# Editing a nanobody against a Pisolithus ricin B lectin domain-containing protein

The target was a ricin B lectin domain-containing protein from Pisolithus, possibly a single domain of it.

Target sequence: MAITPGKYRIATALNRERSIGVDPRTNDAHKRVIVVPEDFPIQASLWRVDSTEADGVYLLSVLGADAVDTDAKVFANYGVDSQKWRIGTNSHPDGYFIRRVDNNLTWFLPETTDFTQVELKEHQIGIGKNFLFHFEPLVGDE

Starting nanobody, numbered sequentially along the chain: QVQLQESGGGLVQAGGSLRLSCAASGNISILDTIGWYRQAPGKEREFVAAIILGVTLVYADSVKGRFTISRDNAKNTVYLQMNSLKPEDTAVYYCASKPHDYWGQGTQVTVSS

This is the structural model for those sequences.
Amino acid sequence: MAITPGKYRIATALNRERSIGVDPRTNDAHKRVIVVPEDFPIQASLWRVDSTEADGVYLLSVLGADAVDTDAKVFANYGVDSQKWRIGTNSHPDGYFIRRVDNNLTWFLPETTDFTQVELKEHQIGIGKNFLFHFEPLVGDE
Amino acid sequence: QVQLQESGGGLVQAGGSLRLSCAASGNISILDTIGWYRQAPGKEREFVAAIILGVTLVYADSVKGRFTISRDNAKNTVYLQMNSLKPEDTAVYYCASKPHDYWGQGTQVTVSS
């Protein structure tokens, strides 16, 4: 059930062909974490998962920016303290939830339209695919 | 792997300019964002500038218009051109490839009034 640290494409369980990442073309130091258009370079949705001292708790980064939340929305931010995320499965072995370590606020994708930002919402019983993500390992170095 | 070596720090008067260099050993991965961070005495480290995918330039608000990050592929080196320097820019400047694994040793920049 644990994720092996490494490089991953993150996809939404709503549609496995839709990747989660950032817009690499903007000059923002605080980038929105979004559904990435299919024509974006793969690096825009290429995540690094790093372990922490706690089982099931990880650091997530994309293009060198760490995943954080602000006002119940997920961002990738440069130069601030890293935020820890609990990543695991519930009764859905094909998908993972990504949750704050201090409460039940969980990555939530309201729809799969390009540029839709990932939000945080309370994880409720009867998990919908809006709360689930696939972690697809990447082969080789990039 | 990437090893990073900063150079170009020193003492400069306010209003002056300084150019920092970050020499990388090995190939810089497109997945590694090369950037500059700084830490003043008694303060937390802060982001200064980064190059994303070799082309997109990102700056902290405090340095926009004064600092320019650039890359020389032939020399495998990233630069930070610092113009219109202020005493508040005094810090140890670090070159980093993502804040987790690859950091240089730092170079001191001191801006006198």

Every structure and every effect on binding described here was predicted by computation rather than measured.

## Trial 1: L53I, T56I and V58G

These edits lay in the binder's CDR2 loop. L53 had rested against target P24, Q43 and L63, T56 had touched target N27 and hydrogen-bonded to the P24 backbone, and V58 had met target N27 and A29.

Predicted affinity fell sharply, so the starting design remained the parent sequence, the best so far and the base for further edits. The variant had no reliable placement on the target. Losing threonine's hydroxyl or valine's side chain may have mattered, but the effects could not be separated.

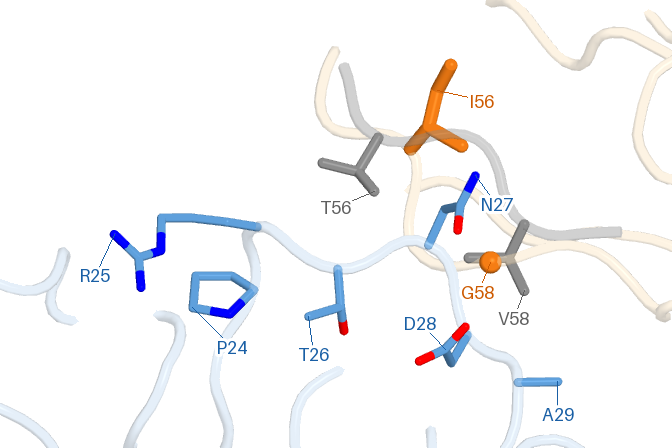
V58G and T56I near target P24, N27 and A29, with old side chains gray, new ones orange and target residues blue. Only one of the repeated predictions is pictured each time, with dashes for its possible hydrogen bonds; some don't hold up in repeat predictions, and the text doesn't count them.

## Trial 2: K98R

In the binder's CDR3, K98 had formed a salt bridge with target D66. With arginine there, the modelled interface improved, and K98R joined the parent sequence.

R98 kept the bridge while the binder shifted, bringing its Y59 into a backbone hydrogen bond with target N27 and giving up some packing on target L46 and L63. Arginine's broader charged group may have favored this seating.

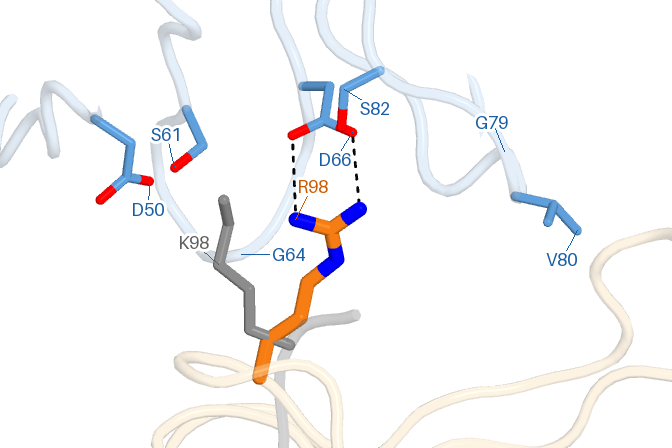
K98R among target G64, D66 and G79.

## Trial 3: Y59V

CDR2 residue Y59 had lain against target N27, their backbones hydrogen-bonded. Valine was predicted to weaken binding and was not kept.

V59 only grazed N27, and a salt bridge between binder K64 and target D28 disappeared. Valine can make the same backbone bond, so tyrosine probably helped by positioning this stretch of chain.

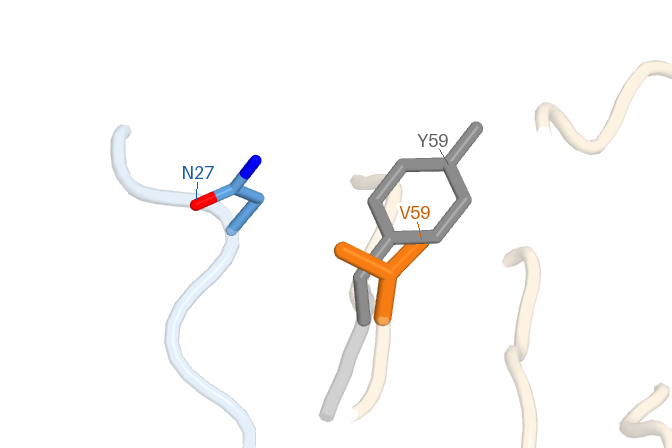
Y59V beside target N27.

## Trial 4: V58W

Binder V58, in CDR2, had nestled among target N27, A29 and Y78. With tryptophan in its place, the modelled interface deteriorated badly. No dependable complex emerged, plausibly because the double ring was too large for the space.

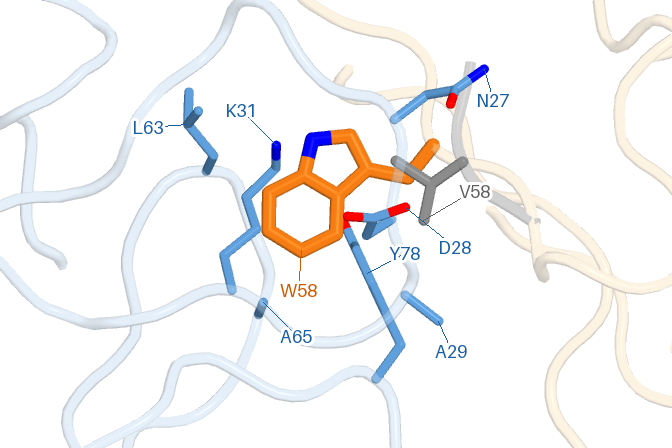
V58W with target N27, A29 and Y78.

## Trial 5: V58F

Phenylalanine next replaced the same binder valine, next to target N27, A29 and Y78. Predicted affinity again fell steeply, and valine stayed. The binding arrangement was uncertain, suggesting that even a single ring was too bulky.

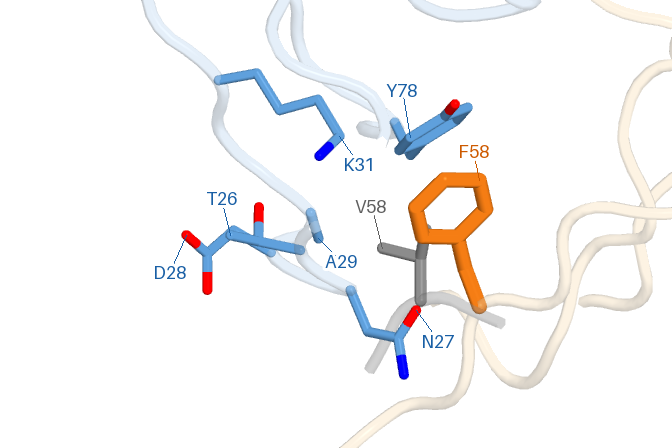
V58F near target N27, A29 and Y78.

## Trial 6: I52W

CDR2 residue I52 had made hydrophobic contact with target L63 and Y78. Tryptophan was predicted to weaken binding greatly and was discarded. The binder could not be placed with confidence. Both side chains are hydrophobic, so size or shape was the likelier problem.

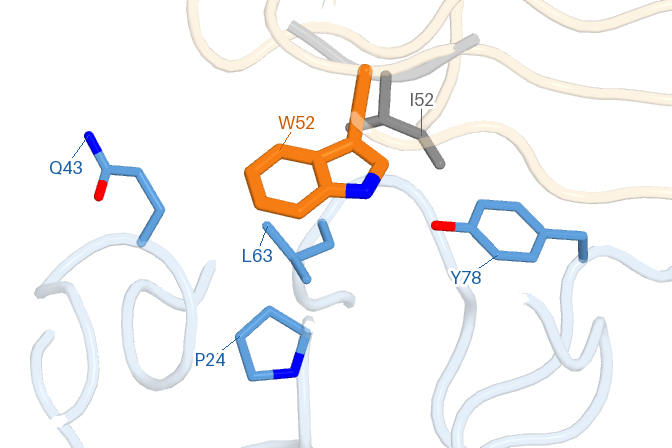
I52W with target P24, Q43, L63 and Y78.

## Trial 7: I52F, V58L and R98N

Binder I52 had leaned on target L63 and Y78, V58 had met target N27, A29 and Y78, and R98 had paired with target D66.

The modelled interface deteriorated severely, leaving the parent sequence unchanged. No trustworthy structure resulted. Crowding in CDR2 and the missing charge in CDR3 were both possible causes.

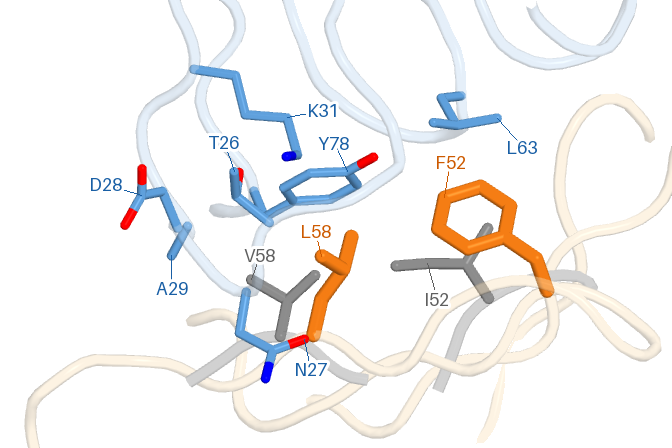
V58L and I52F around target A29, L63 and Y78.

## Trial 8: D32S, I52P and R98F

D32, in the binder's CDR1, had only brushed target K7, while binder I52 had contacted target L63 and Y78, and R98 had bridged to target D66.

Predicted affinity fell far below the parent's, with no clear bound arrangement. Proline may have distorted CDR2, and phenylalanine cannot form a salt bridge, but no one edit could be blamed.

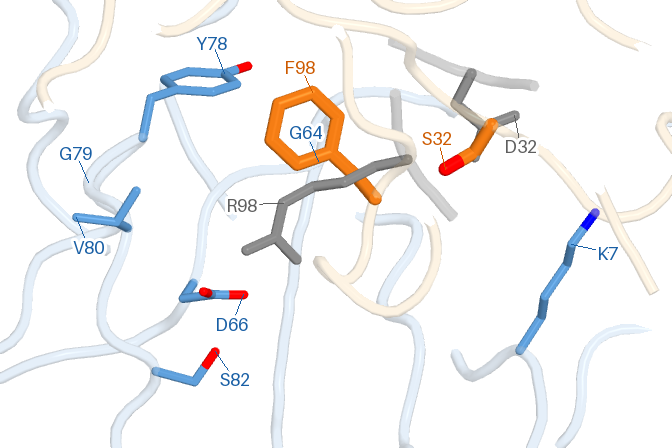
R98F and D32S with target K7, D66 and Y78.

## Trial 9: V58E

This edit put glutamate where binder V58 had touched target N27, A29 and Y78. It was predicted to weaken binding drastically and was dropped. The complex could not be modelled reliably. Burying a carboxylate is costly, and nearby target D28 may have added repulsion.

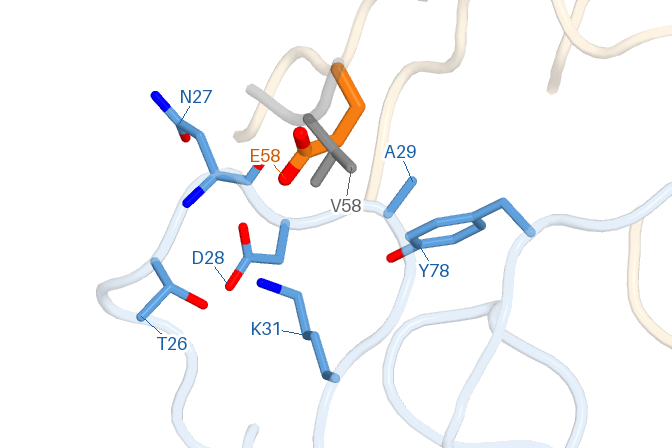
V58E beside target N27, D28, A29 and Y78.

## Trial 10: L57V, V58E and Y59I

Along CDR2, L57 had skimmed target T26 and N27, V58 had sat against target N27, A29 and Y78, and Y59 had bonded to the target N27 backbone.

The modelled interface deteriorated greatly, and none of the edits was kept. There was no convincing placement. V58E had done as much alone, so little could be learned about its neighbors.

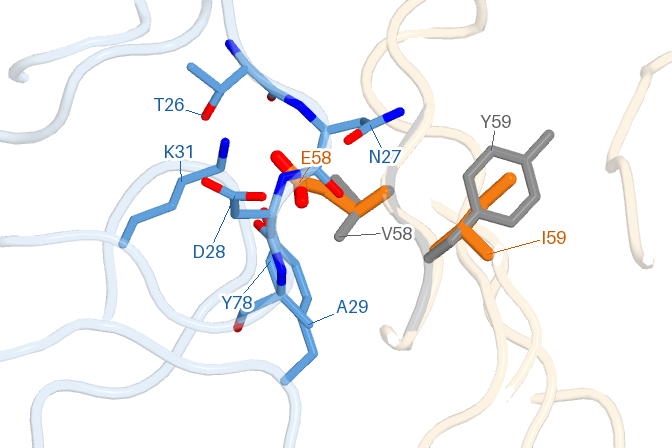
V58E and Y59I, laid onto the earlier design's pose, near target N27, A29 and Y78.

## Trial 11: T33A

In the parent sequence, CDR1 residue T33 had made only faint contact with target L63 and G64. Predicted affinity rose with alanine, and T33A was carried forward alongside K98R.

A33 had no consistent target contact, but binder R98 now lay against target Y78. Trimming a little-used polar side chain may have let the surrounding loops settle closer.

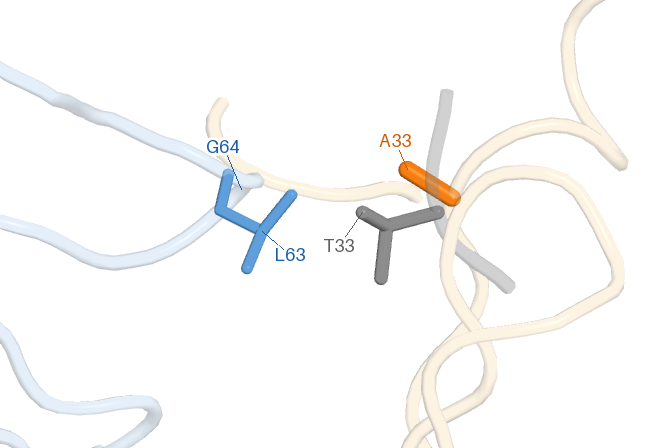
T33A next to target L63 and G64.

## Trial 12: P99E

CDR3 residue P99 had rested on target R48 and S61. Glutamate left predicted affinity essentially unchanged, and the parent sequence kept proline.

E99 made a backbone hydrogen bond to target R48 and touched target L63. The binder shifted, gaining contact with target P24 and Q43 while losing packing on V80 and a hydrogen bond to the Y78 backbone. These changes apparently cancelled out.

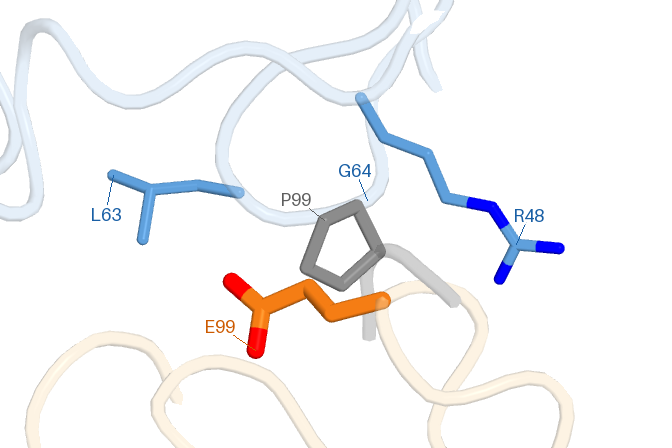
P99E near target R48, L63 and G64, with the old binder laid onto the new pose.

## Trial 13: H100D

H100, also in CDR3, had scarcely reached target L59. Aspartate was predicted to weaken binding, so histidine stayed.

D100 formed a salt bridge with target K7, but the binder moved, and its Y59 and K64 lost their hydrogen bonds to target N27. The new charge pair seemingly did not repay the losses elsewhere.

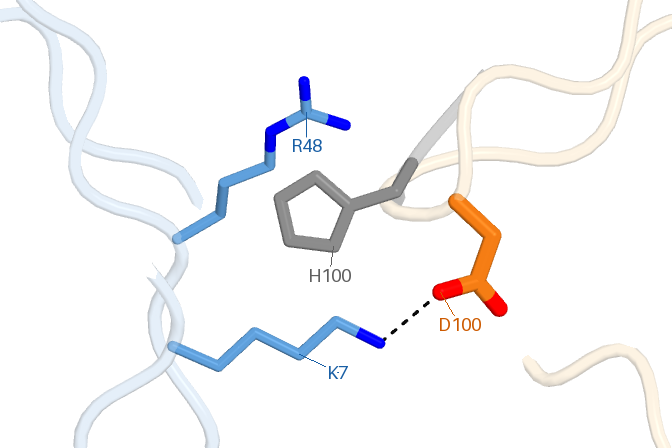
H100D near target K7 and R48, with the old binder laid onto the new pose.

## Trial 14: Y59R

Binder Y59 had shared a backbone hydrogen bond with target N27. With arginine there, predicted affinity fell sharply, and the edit was rejected.

R59 hardly met N27, and binder K64 lost its links to target N27 and D28. As with valine, removing tyrosine appeared to loosen this edge, though the contacts did not clearly explain the larger penalty.

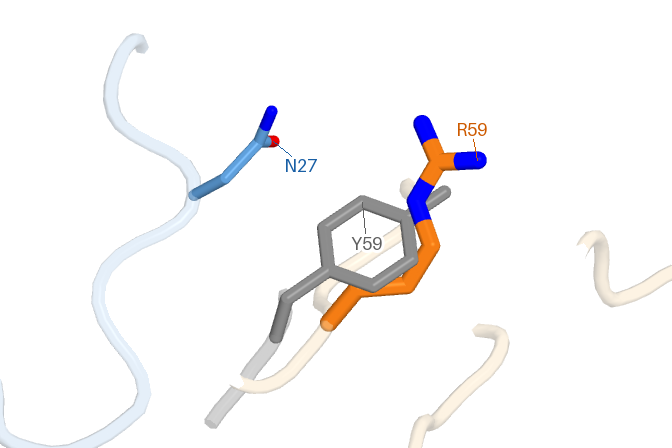
Y59R beside target N27.

## Trial 15: T56V, V58A and R98K

Binder T56 had lightly touched target P24 and L63, and V58 had met target A29 and Y78. Binder R98 by now supplemented its D66 bridge with hydrogen bonds to the target backbone at G64, N77 and G79.

The modelled interface deteriorated markedly, and the parent sequence stood. A58 kept its partners, V56 had no lasting contact, and K98 merely grazed target G64 and G79. Losing arginine's network was a plausible cause, though not an isolated one.

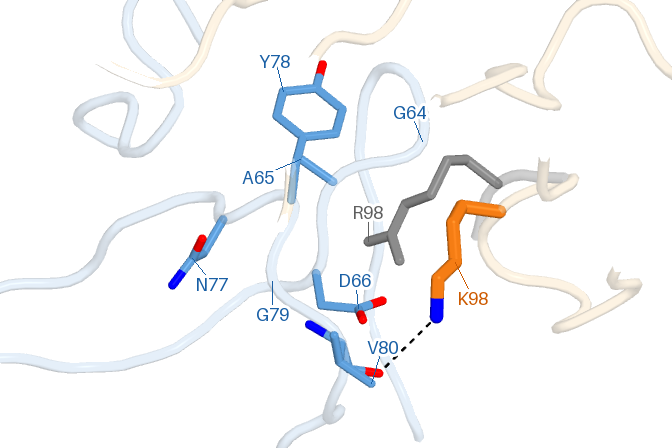
R98K among target G64, D66, N77 and G79.

## Trial 16: A50V, L53A and R98T

In CDR2, A50 had touched target Y78 and L53 target Q43, while CDR3's R98 had held its network around target D66. Together the edits were predicted to weaken binding severely and were set aside.

V50 still met Y78, A53 barely reached Q43, and T98 kept only packing against target G64. The shorter side chains at 53 and 98 may both have contributed.

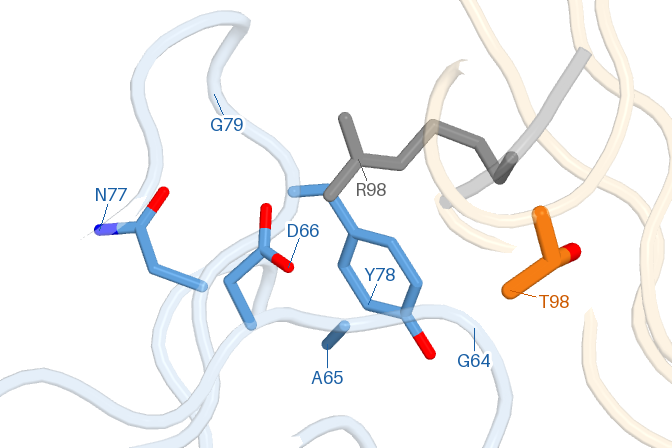
R98T with target G64, D66 and Y78.

## Trial 17: P99D

Aspartate replaced binder P99, which had lain against target R48 and S61. The modelled interface held about level, and the edit was not adopted.

D99 hydrogen-bonded through its backbone to target R48, touched target L63 and bonded to the G64 backbone. As the binder shifted, its V58 left target Y78 and its Y59 lost the bond to target N27. This looked like another even trade.

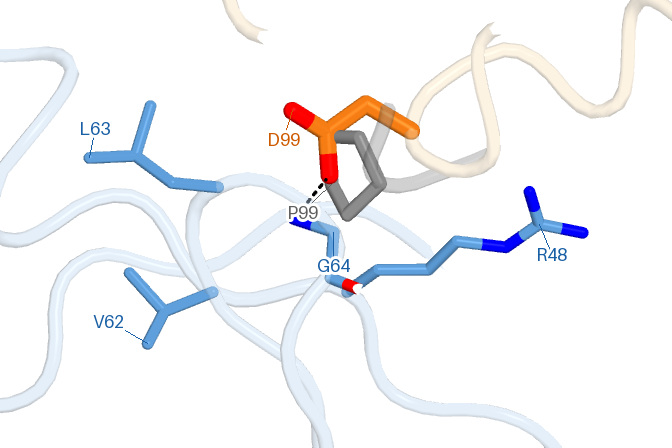
P99D near target R48, L63 and G64, with the old binder laid onto the new pose.

## Trial 18: D32N, P99E and H100D

Binder D32 in CDR1 had lacked a stable contact. In CDR3, P99 had rested on target R48 and S61, and H100 had brushed target L59. Predicted affinity rose, and all three edits entered the parent sequence.

N32 lay against target Q43, the E99 backbone bonded to target R48, and D100 bridged to target K7. The binder shifted, bringing its A33 onto target L63 and L53 onto target P24 while releasing target V80.

Alone, P99E had been neutral and H100D unfavorable. Removing the charge at 32 may have offset the added acids, but D32N was never tried alone, so the credit belonged to the combination.

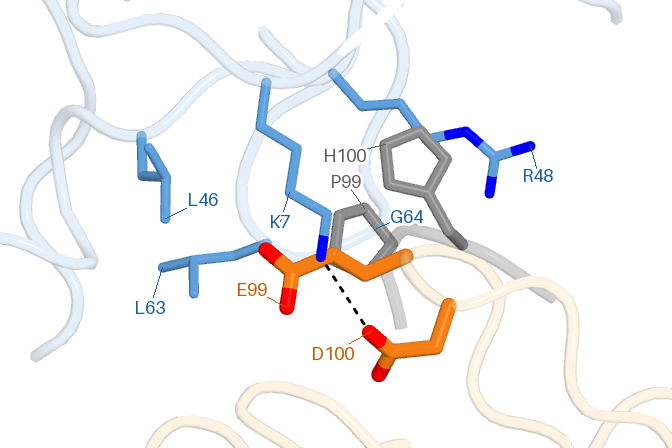
P99E and H100D near target K7, R48 and L63, with the old binder laid onto the new pose.

## The design with D32N, T33A, K98R, P99E and H100D

The best design came from trial 18. Its interface was modelled with confidence, and its predicted affinity had risen far above that of the start.

Final sequence: QVQLQESGGGLVQAGGSLRLSCAASGNISILNAIGWYRQAPGKEREFVAAIILGVTLVYADSVKGRFTISRDNAKNTVYLQMNSLKPEDTAVYYCASREDDYWGQGTQVTVSS

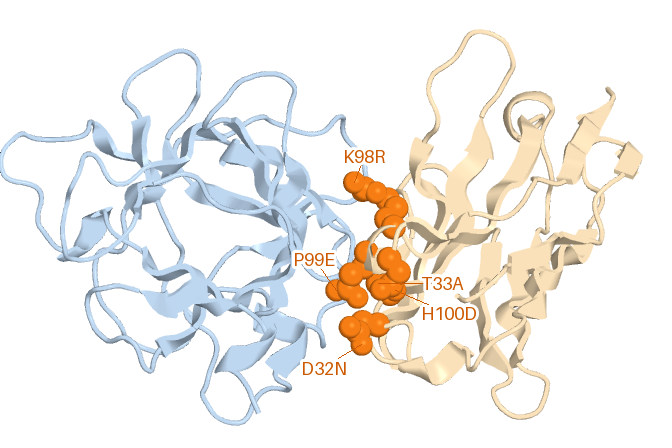
The whole final complex, with the target pale blue, the binder pale orange and side chains that differ from the start as orange spheres.

## What this target wants from a binder

The predictions favored medium-sized, branched hydrophobic side chains in CDR2: I52 against target L63 and Y78, and V58 against target N27, A29 and Y78. Binder F47, L53 and T56 extended this surface, though none was tested alone. Tyrosine was preferred at binder position 59, perhaps as structural support.

In CDR3, they favored arginine at 98, engaging target D66 and the nearby backbone. Acids at binder 99 and 100, the latter facing target K7, helped only when combined with neutral N32. A small alanine suited binder position 33.

The predictions argued against tryptophan at binder 52, aromatic rings or glutamate at 58, and valine or arginine at 59. Every variant that replaced R98 also fared far worse, although each carried other edits too.